The target is a nucleoside deaminase from Lachnospiraceae. The site lies mostly along its N-terminal helix, where hydrophobic side chains sit among lysines, arginines and a few acids, and takes in a C-terminal helix and nearby loops. The structures and outcomes described here all come from prediction, and none was measured.

Target sequence: MTEKMMNKVMLECIRIARQNMDDDQYPIGAIITDDRGKIISSSRSSLRKELDPTNHPEIAAIRKASKILKRRKLKKCYLFTTLEPCPMCTSAAIWACMEGIVYGASQEEAIKFVEEYPEHKLSWRQIPITADYIISKSGAKIKLFGGIQKKLCQGLFK

Starting minibinder, 73 residues: QRLRDLMDLMLPFGAGLIDEEGGQAFLDELAELMNDPDATIEDYERLVERYRERYGIPFEEAAELARRRRRQR

A model of the two together, with the target as the first chain:
């Protein structure tokens, strides 16, 4: 997985997430790829439509990828997401034995957005535990790449 | 949704240019607009026109392919 491949896949994540900006849904997109950047599955947030507090786009994309590949372990697969995955989604990637996580905007950037725009219709509330911290405590050998197309991903907060 | 349509053009176009000079510059300019609360649809249209003039037909072709793939799912 090269940085150029990561950038290209992240642009597709952003396109998927962008489809939610006129809806009352969080503009967050997720994609599962193989180790060469081929898209296996994708999802965008439907959390506010679905009565399922765990239905994050990362979880949905992981579930779809497992069904498509017909296996529980997603070795040599990468999770792409426009926003740093929460502790639940980071742990899901670890449980799936994924090769890496690639994200755009950080939790810190989302927290700063909420502080600057407290009246925004979407709260962007975060559990303030980073993906790096979860991975470090897990003992997992999962790769973590942050800040991929981060300025575009920050534009999704608006 | 004119802005949504423009973004469906601009993002695949930028993805095709990552390996070329000017591709990241286009994406950087797009990011500036997306982060600017005062940006208008006309600002996005001007960005598209400037890069359409520079790159011509490939921009339109990339956007059309993206539309076809969405309709064929």
């Amino acid at each position: 997985m090269t940085e150029k491949m990561m950038n290209k896949v992240m642009l597709e994540c952003i396109r998927i997430a962008r489809q939610n900006m006129d809806d009352d849904q969080y503009p967050i997109g997720a994609i599962i790829t193989d180790d060469r950047g081929k898209i296996i599955s994708s999802s965008r947030s439907s959390l506010r439509k679905e009565l399922d507090p765990t239905n994050h786009p990362e979880i949905a994309a992981i579930r779809k990828a497992s069904k498509i590949l017909k296996r529980r372990k997603l070795k040599k697969c990468y999770l792409f997401t426009t926003l740093e995955p929460c502790p639940m989604c980071t742990s899901a990637a670890i449980w799936a034995c994924m090769e890496g996580i690639v994200y755009g905007a950080s939790q810190e950037e989302a927290i700063k957005f909420v502080e600057e725009y407290p009246e925004h219709k979407l709260s962007w509330r975060q559990i303030p535990i980073t993906a790096d911290y979860i991975i470090s405590k897990s003992g997992a050998k999962i790769k973590l790449f942050g800040g991929i197309q981060k300025k575009l991903c920050q534009g999704l907060f608006k | 949704q004119r802005l949504r349509d423009l973004m469906d053009l601009m993002l695949p176009f930028g993805a095709g240019l990552i390996d070329e000079e000017g591709g990241q510059a286009f994406l950087d300019e797009l990011a500036e607009l997306m982060n600017d609360p005062d940006a208008t649809i006309e600002d996005y249209e001007r960005l598209v026109e400037r890069y359409r003039e520079r790159y011509g037909i490939p921009f339109e072709e990339a956007a059309e392919l993206a539309r076809r793939r969405r309709r064929q799912r």

At the start, binder helix 1 lies against the target's N-terminal helix, covering target L11 and I14 and forming salt bridges with target K4, K8, R15 and D22. Binder helix 2 rests on target K151, L152 and G155. Mutations always refer to the binder.

Trial 1 is M7->I, at a helix 1 methionine that leans on target R18. Against the starting design, predicted binding is stronger, and this becomes the current lead. Isoleucine keeps the R18 contact, and binder L11 now reaches target L152. The shorter, less flexible side chain may help seat the helix.

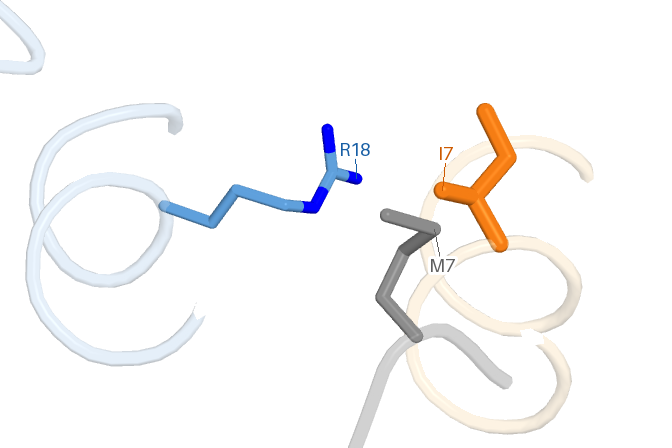
M7->I beside target R18, with the old side chain gray, the new one orange and the target blue. In every panel, a dashed line is a polar contact in that particular model; the text goes by what most predictions agree on, which may be fewer bonds.

Trial 2 is P12->S + A15->I + R71->Y + R73->Q. Of these, only A15 has a steady partner in the current lead, target L11. The variant should bind more tightly, and all four mutations are kept. Binder I15 spans target L11 and R15, S12 grazes that arginine, and the other two make no steady contact. Removing a proline from helix 1 could help, as could the larger hydrophobic surface, but their effects are mixed here.

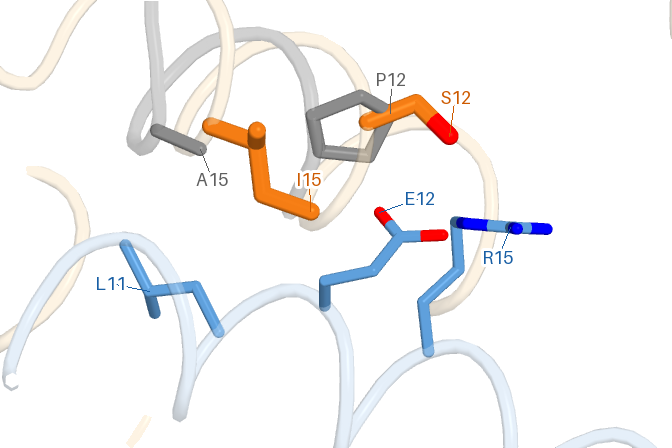
A15->I and P12->S with target L11, E12 and R15.

Trial 3 is I7->L + D8->E + D19->S. Binder I7 and D8 both engage target R18, by packing and by a salt bridge, while D19 pairs with target K4 and K8. Once these mutations are in, predicted affinity is far lower, and they are dropped. The binder can no longer be placed reliably. Lost charge or altered geometry around R18 might be responsible.

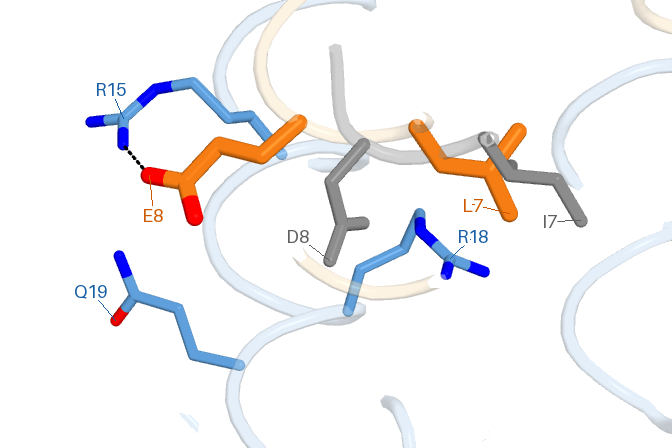
D8->E and I7->L near target R15, R18 and Q19.

Trial 4 is Q1->L + R4->K + I7->N + L11->V. Binder Q1 is free, R4 engages target R18, M21 and D22, I7 lies on target R18, and L11 fits among target I14, R18 and L152. Compared with the current lead, modelled binding is far weaker, so none is kept. No trustworthy pose emerges. A polar residue at 7 and a smaller one at 11 plausibly undermine the hydrophobic packing.

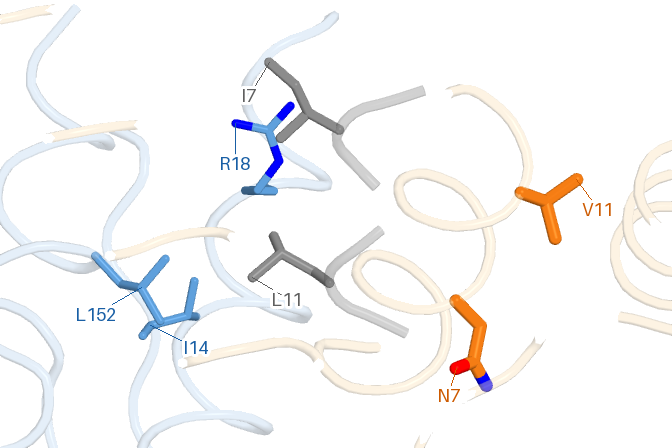
L11->V and I7->N laid onto the earlier pose, with target I14, R18 and L152.

Trial 5, R4->K + L11->Y + D19->S, alters that same leucine and the residues paired with target D22, K4 and K8. This variant should bind less tightly, and the current lead stands. The lysine retains the D22 salt bridge, and the tyrosine packs in and hydrogen-bonds to the backbone of target L11. However, S19 holds neither target lysine, and binder L30 leaves target L152. Either the missing charge or the ring's bulk could be the cost.

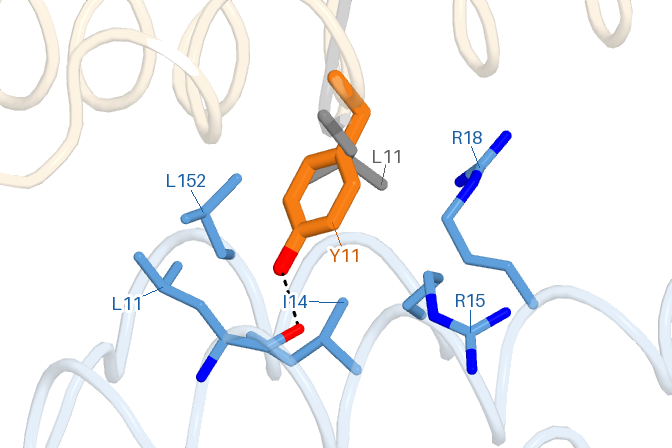
L11->Y among target L11, I14, R15, R18 and L152.

Trial 6 is the reversion I15->A, where isoleucine covers target L11 and R15. With alanine back, predicted affinity is about unchanged, and the current lead keeps I15. Alanine still touches target L11, so the extra bulk seems dispensable and probably does not explain trial 2 by itself.

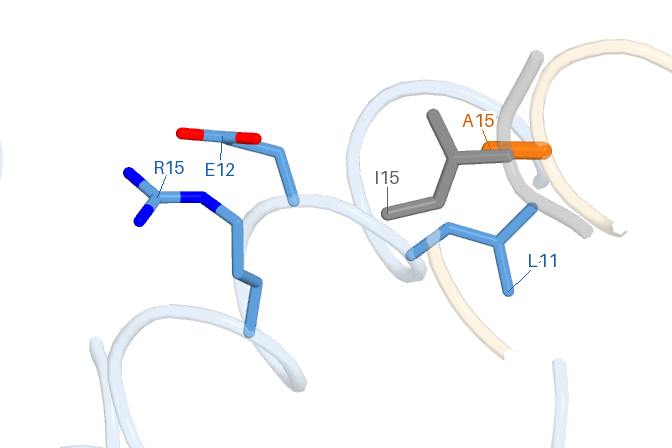
I15->A with target L11, E12 and R15.

Trial 7 is R4->K + R70->L. Binder R4 contacts target R18, M21 and D22, while R70, on helix 4, has no steady partner. Against the current lead, the pair is predicted to bind more strongly, and both carry forward. The lysine touches only D22, but L70 nestles against target K8, E12 and I39, with a backbone hydrogen bond to I39. Helix 1 contacts also shift, and binder D19 loses its bridge to target K4. The new helix 4 patch is the likelier source of the gain, though it is not isolated.

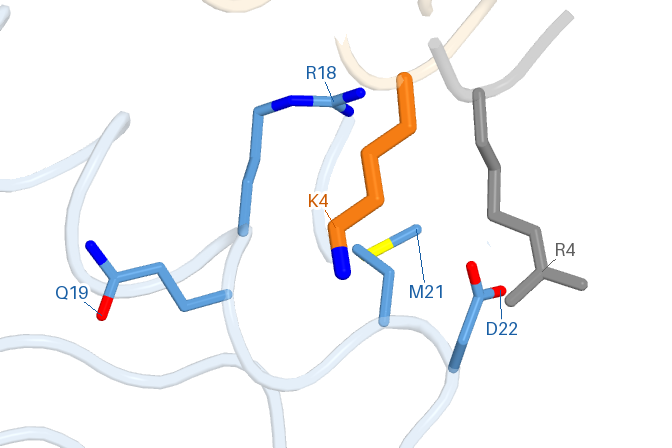
R4->K near target R18, Q19, M21 and D22.

Trial 8 is K4->L + I18->S + R67->A. Binder K4 touches target D22, I18 rests on target N7 and K8, and R67 pairs with target E12 alongside target R15. The variant should bind far less tightly and is set aside. Its placement is too uncertain to read contacts, but it gives up both a hydrophobic side chain and a salt-bridging one, and either could matter.

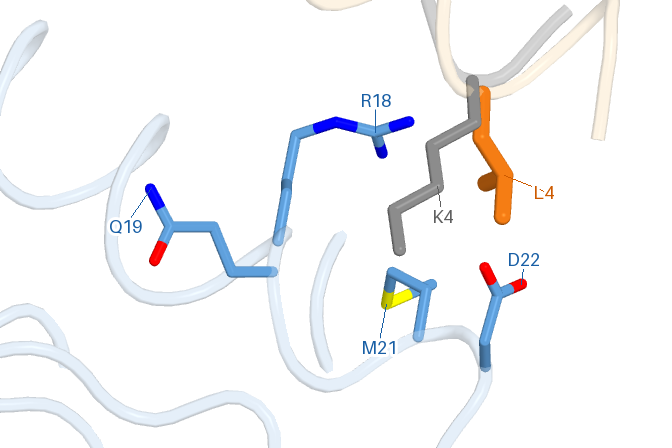
K4->L near target R18, Q19, M21 and D22.

Trial 9 is I18->V, trimming the side chain that lies on target N7 and K8. Once valine is in, affinity is expected to be higher, and it joins the current lead. It keeps both contacts and adds target L11, while binder D8 switches its salt bridge from target R18 to R15. A smaller group that remains hydrophobic may simply fit better here.

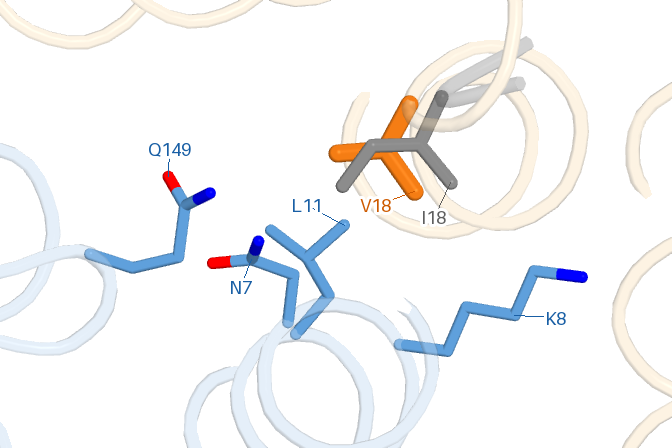
I18->V with target N7, K8, L11 and Q149.

Trial 10 is G14->A, at a glycine that just brushes target L11. Relative to the current lead, computed binding is equivalent, and glycine stays. Alanine makes the same marginal contact, with some reshuffling elsewhere. Its usual advantage in a helix brings no evident benefit.

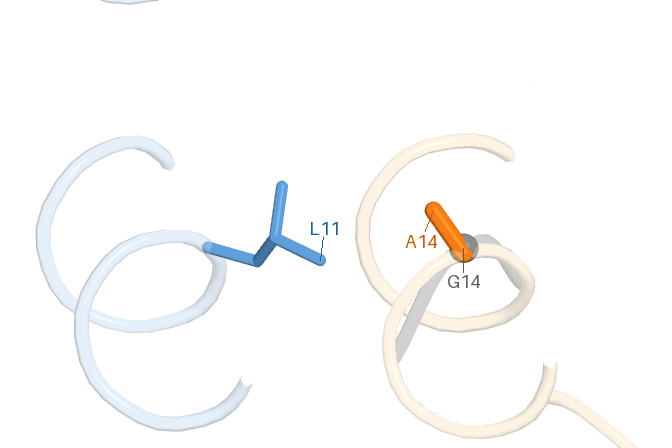
G14->A beside target L11.

Trial 11 is D8->M + A31->R. The aspartate pairs with target R15, and the alanine sits against target K151 and L152. This variant should bind far less tightly than the current lead and is discarded. There is no dependable pose, but removing an acid near arginines and pushing a large cation toward a lysine both look unfavorable.

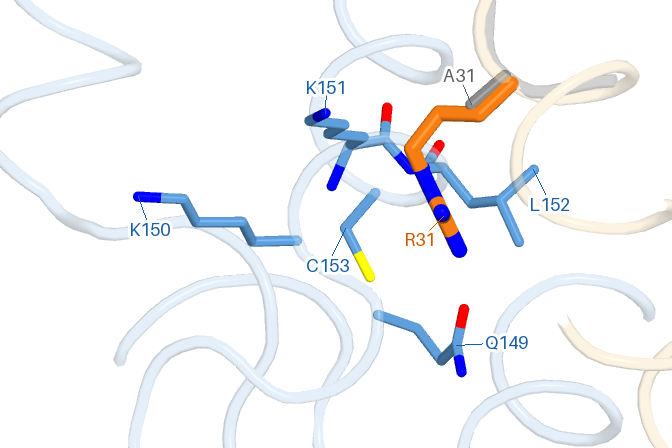
A31->R laid onto the earlier pose, with target Q149 through C153.

Trial 12 is G14->A + L27->T + R50->K. Binder G14 skims target L11, L27 bridges target L11 and L152, and R50 has no steady contact. With all three in, predicted affinity is about the same, and the current lead is retained. Threonine holds only L152, while A14 now settles on target L11, so the packing changes may offset each other.

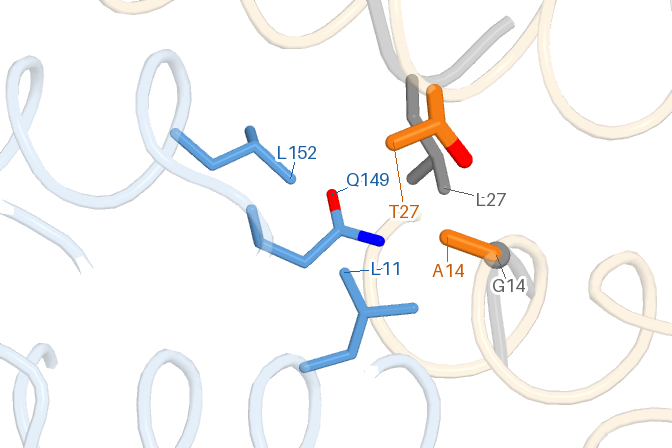
L27->T and G14->A with target L11, Q149 and L152.

Trial 13 is D19->G + L30->M + A31->L + L70->R. Binder D19 meets target K4 and K8, L30 and A31 share target L152, and L70 covers target K8, E12 and I39. Against the current lead, predicted binding is far weaker, and nothing carries forward. The model finds no convincing arrangement, and with three separate patches altered, no single mutation can be blamed.

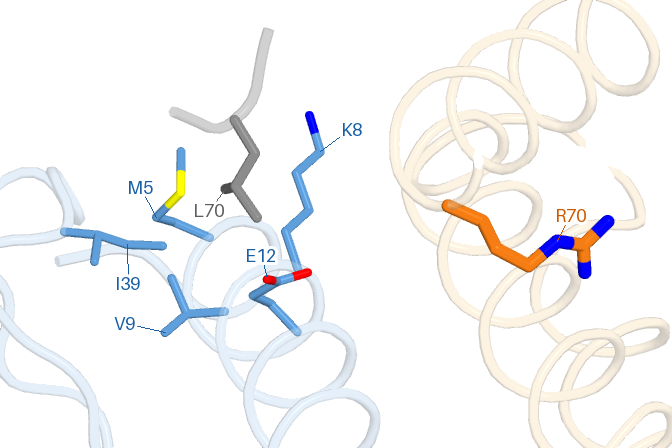
L70->R laid onto the earlier pose, with target M5, K8, V9, E12 and I39.

Trial 14 is D8->T alone, at the aspartate paired with target R15. The variant should bind far less tightly, so aspartate stays. Again the complex cannot be modelled with confidence. A short acid beside target R15 and R18 appears important, which also fits the glutamate and methionine variants, although those carried other mutations.

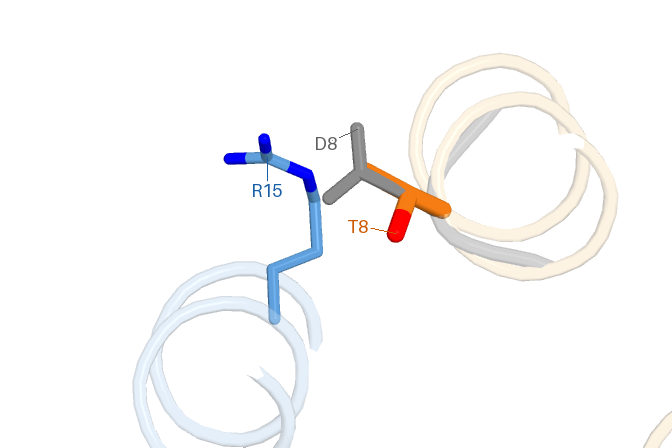
D8->T laid onto the earlier pose, beside target R15.

Trial 15 is R67->D, reversing a charge that pairs with target E12 but also lies close to target R15. Once aspartate is in, modelled affinity is far lower, and arginine is kept. D67 has no steady contact, binder K4 loses its bridge to target D22, and binder D8 moves from target R15 to R18. Reaching E12 apparently outweighs any repulsion from R15.

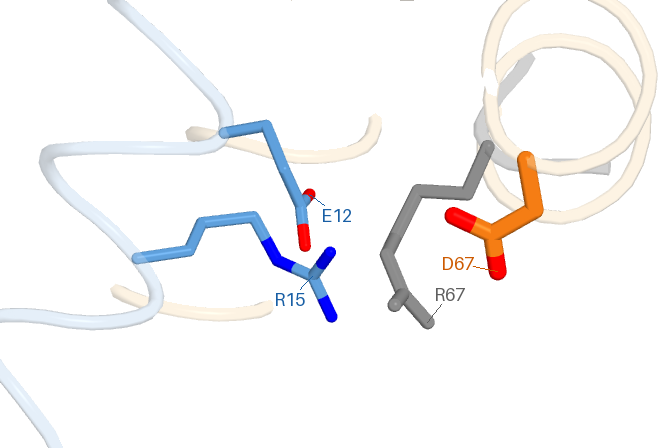
R67->D with target E12 and R15.

Trial 16 is K4->S + L27->T + I41->R. Binder K4 pairs with target D22, L27 touches target L11 and L152, and I41 has no steady partner. Compared with the current lead, predicted binding is stronger, and all three are adopted. Serine hydrogen-bonds to target R18, which binder D8 now also pairs with. T27 keeps target L11, and R41 stays free. The network around R18 is a plausible cause, though serine is not tested alone.

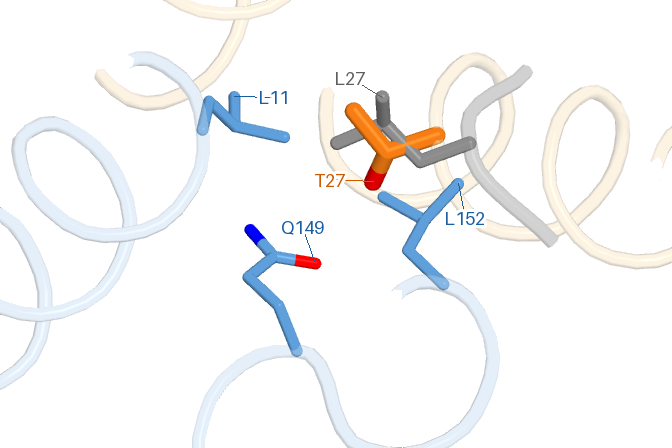
L27->T with target L11, Q149 and L152.

Trial 17 is L65->E, at a helix 4 position with no steady target contact. The prediction is that it probably binds less tightly, so leucine remains. Glutamate makes no contact either, but binder L70 loses target V9, hinting at an indirect effect on how the helix sits.

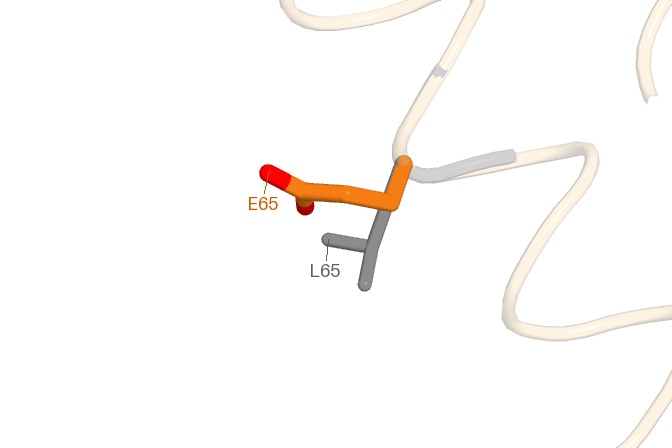
L65->E, with no target residue close enough to draw.

Trial 18 is S4->R + I7->M + Q73->R, restoring three starting residues. Binder S4 and I7 engage target R18, and Q73 by now touches target K38 and hydrogen-bonds to the backbone of target G37. With these reversions in, expected affinity is lower, and they are dropped. R4 pairs with target D22 and M7 still lies on R18, but R73 has no steady partner. Binder D8 also loses its bridge to R18, and binder L11 leaves target L152, so the cost may be spread across several sites.

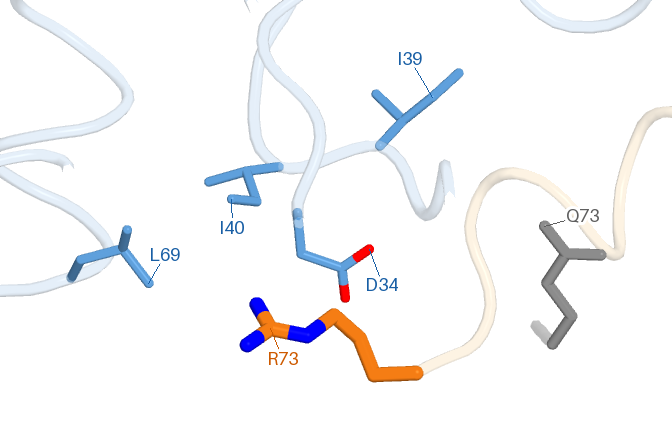
Q73->R, with the old binder laid onto the new pose, near target D34, I39, I40 and L69.

Trial 19 is R52->E, on helix 3, where the arginine has no steady target contact. Against the current lead, computed binding is stronger, and the mutation is kept. Glutamate has no partner on the target either, so the contacts do not explain the gain.

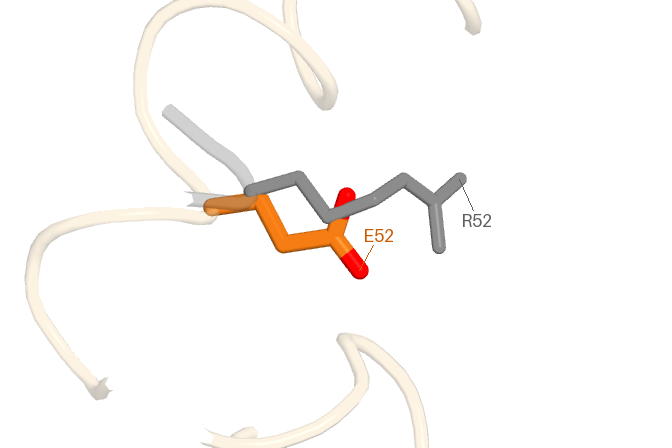
R52->E, with no target residue near enough to show.

That variant is the best design of the run and is predicted to bind far better than the start, with a confidently modelled interface. It carries R4->S + M7->I + P12->S + A15->I + I18->V + L27->T + I41->R + R52->E + R70->L + R71->Y + R73->Q.

Final sequence: QRLSDLIDLMLSFGIGLVDEEGGQAFTDELAELMNDPDATREDYERLVERYEERYGIPFEEAAELARRRLYQQ

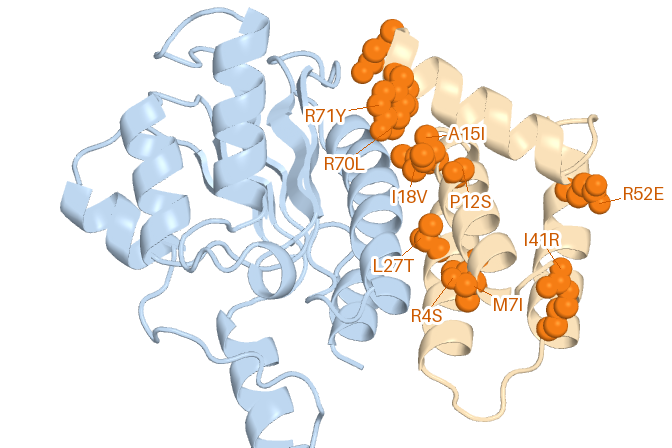
The final complex, with the target pale blue, the binder pale orange and side chains that differ from the start as orange spheres.

The predictions favor a binder whose first helix lays moderately sized aliphatic side chains along the target's N-terminal helix: isoleucine at 7 on target R18, leucine at 11 among target I14, R15 and L152, and valine at 18 against target K4, N7 and K8. Position 14 accepts glycine or alanine, and 15 alanine or isoleucine. Binder T27, L30 and A31 cover target L152 from helix 2. On helix 4, leucine at 70 and tyrosine at 71 extend the interface to target I39, although neither was tested alone.

Among polar positions, the clearest preferences are aspartate at 8, beside target R15 and R18, and arginine at 67, reaching target E12. With support only from combined mutations, the predictions also favor aspartate at 19 for target K8, serine at 4 for target R18, and glutamine at 73 for the target G37 backbone. Glutamate at 52 is favored without any steady contact. They argue most firmly against removing the acid at 8 or reversing the charge at 67, and more tentatively against polar residues at 7 or 18, resizing the leucine at 11, losing the acid at 19 and adding bulk at 31.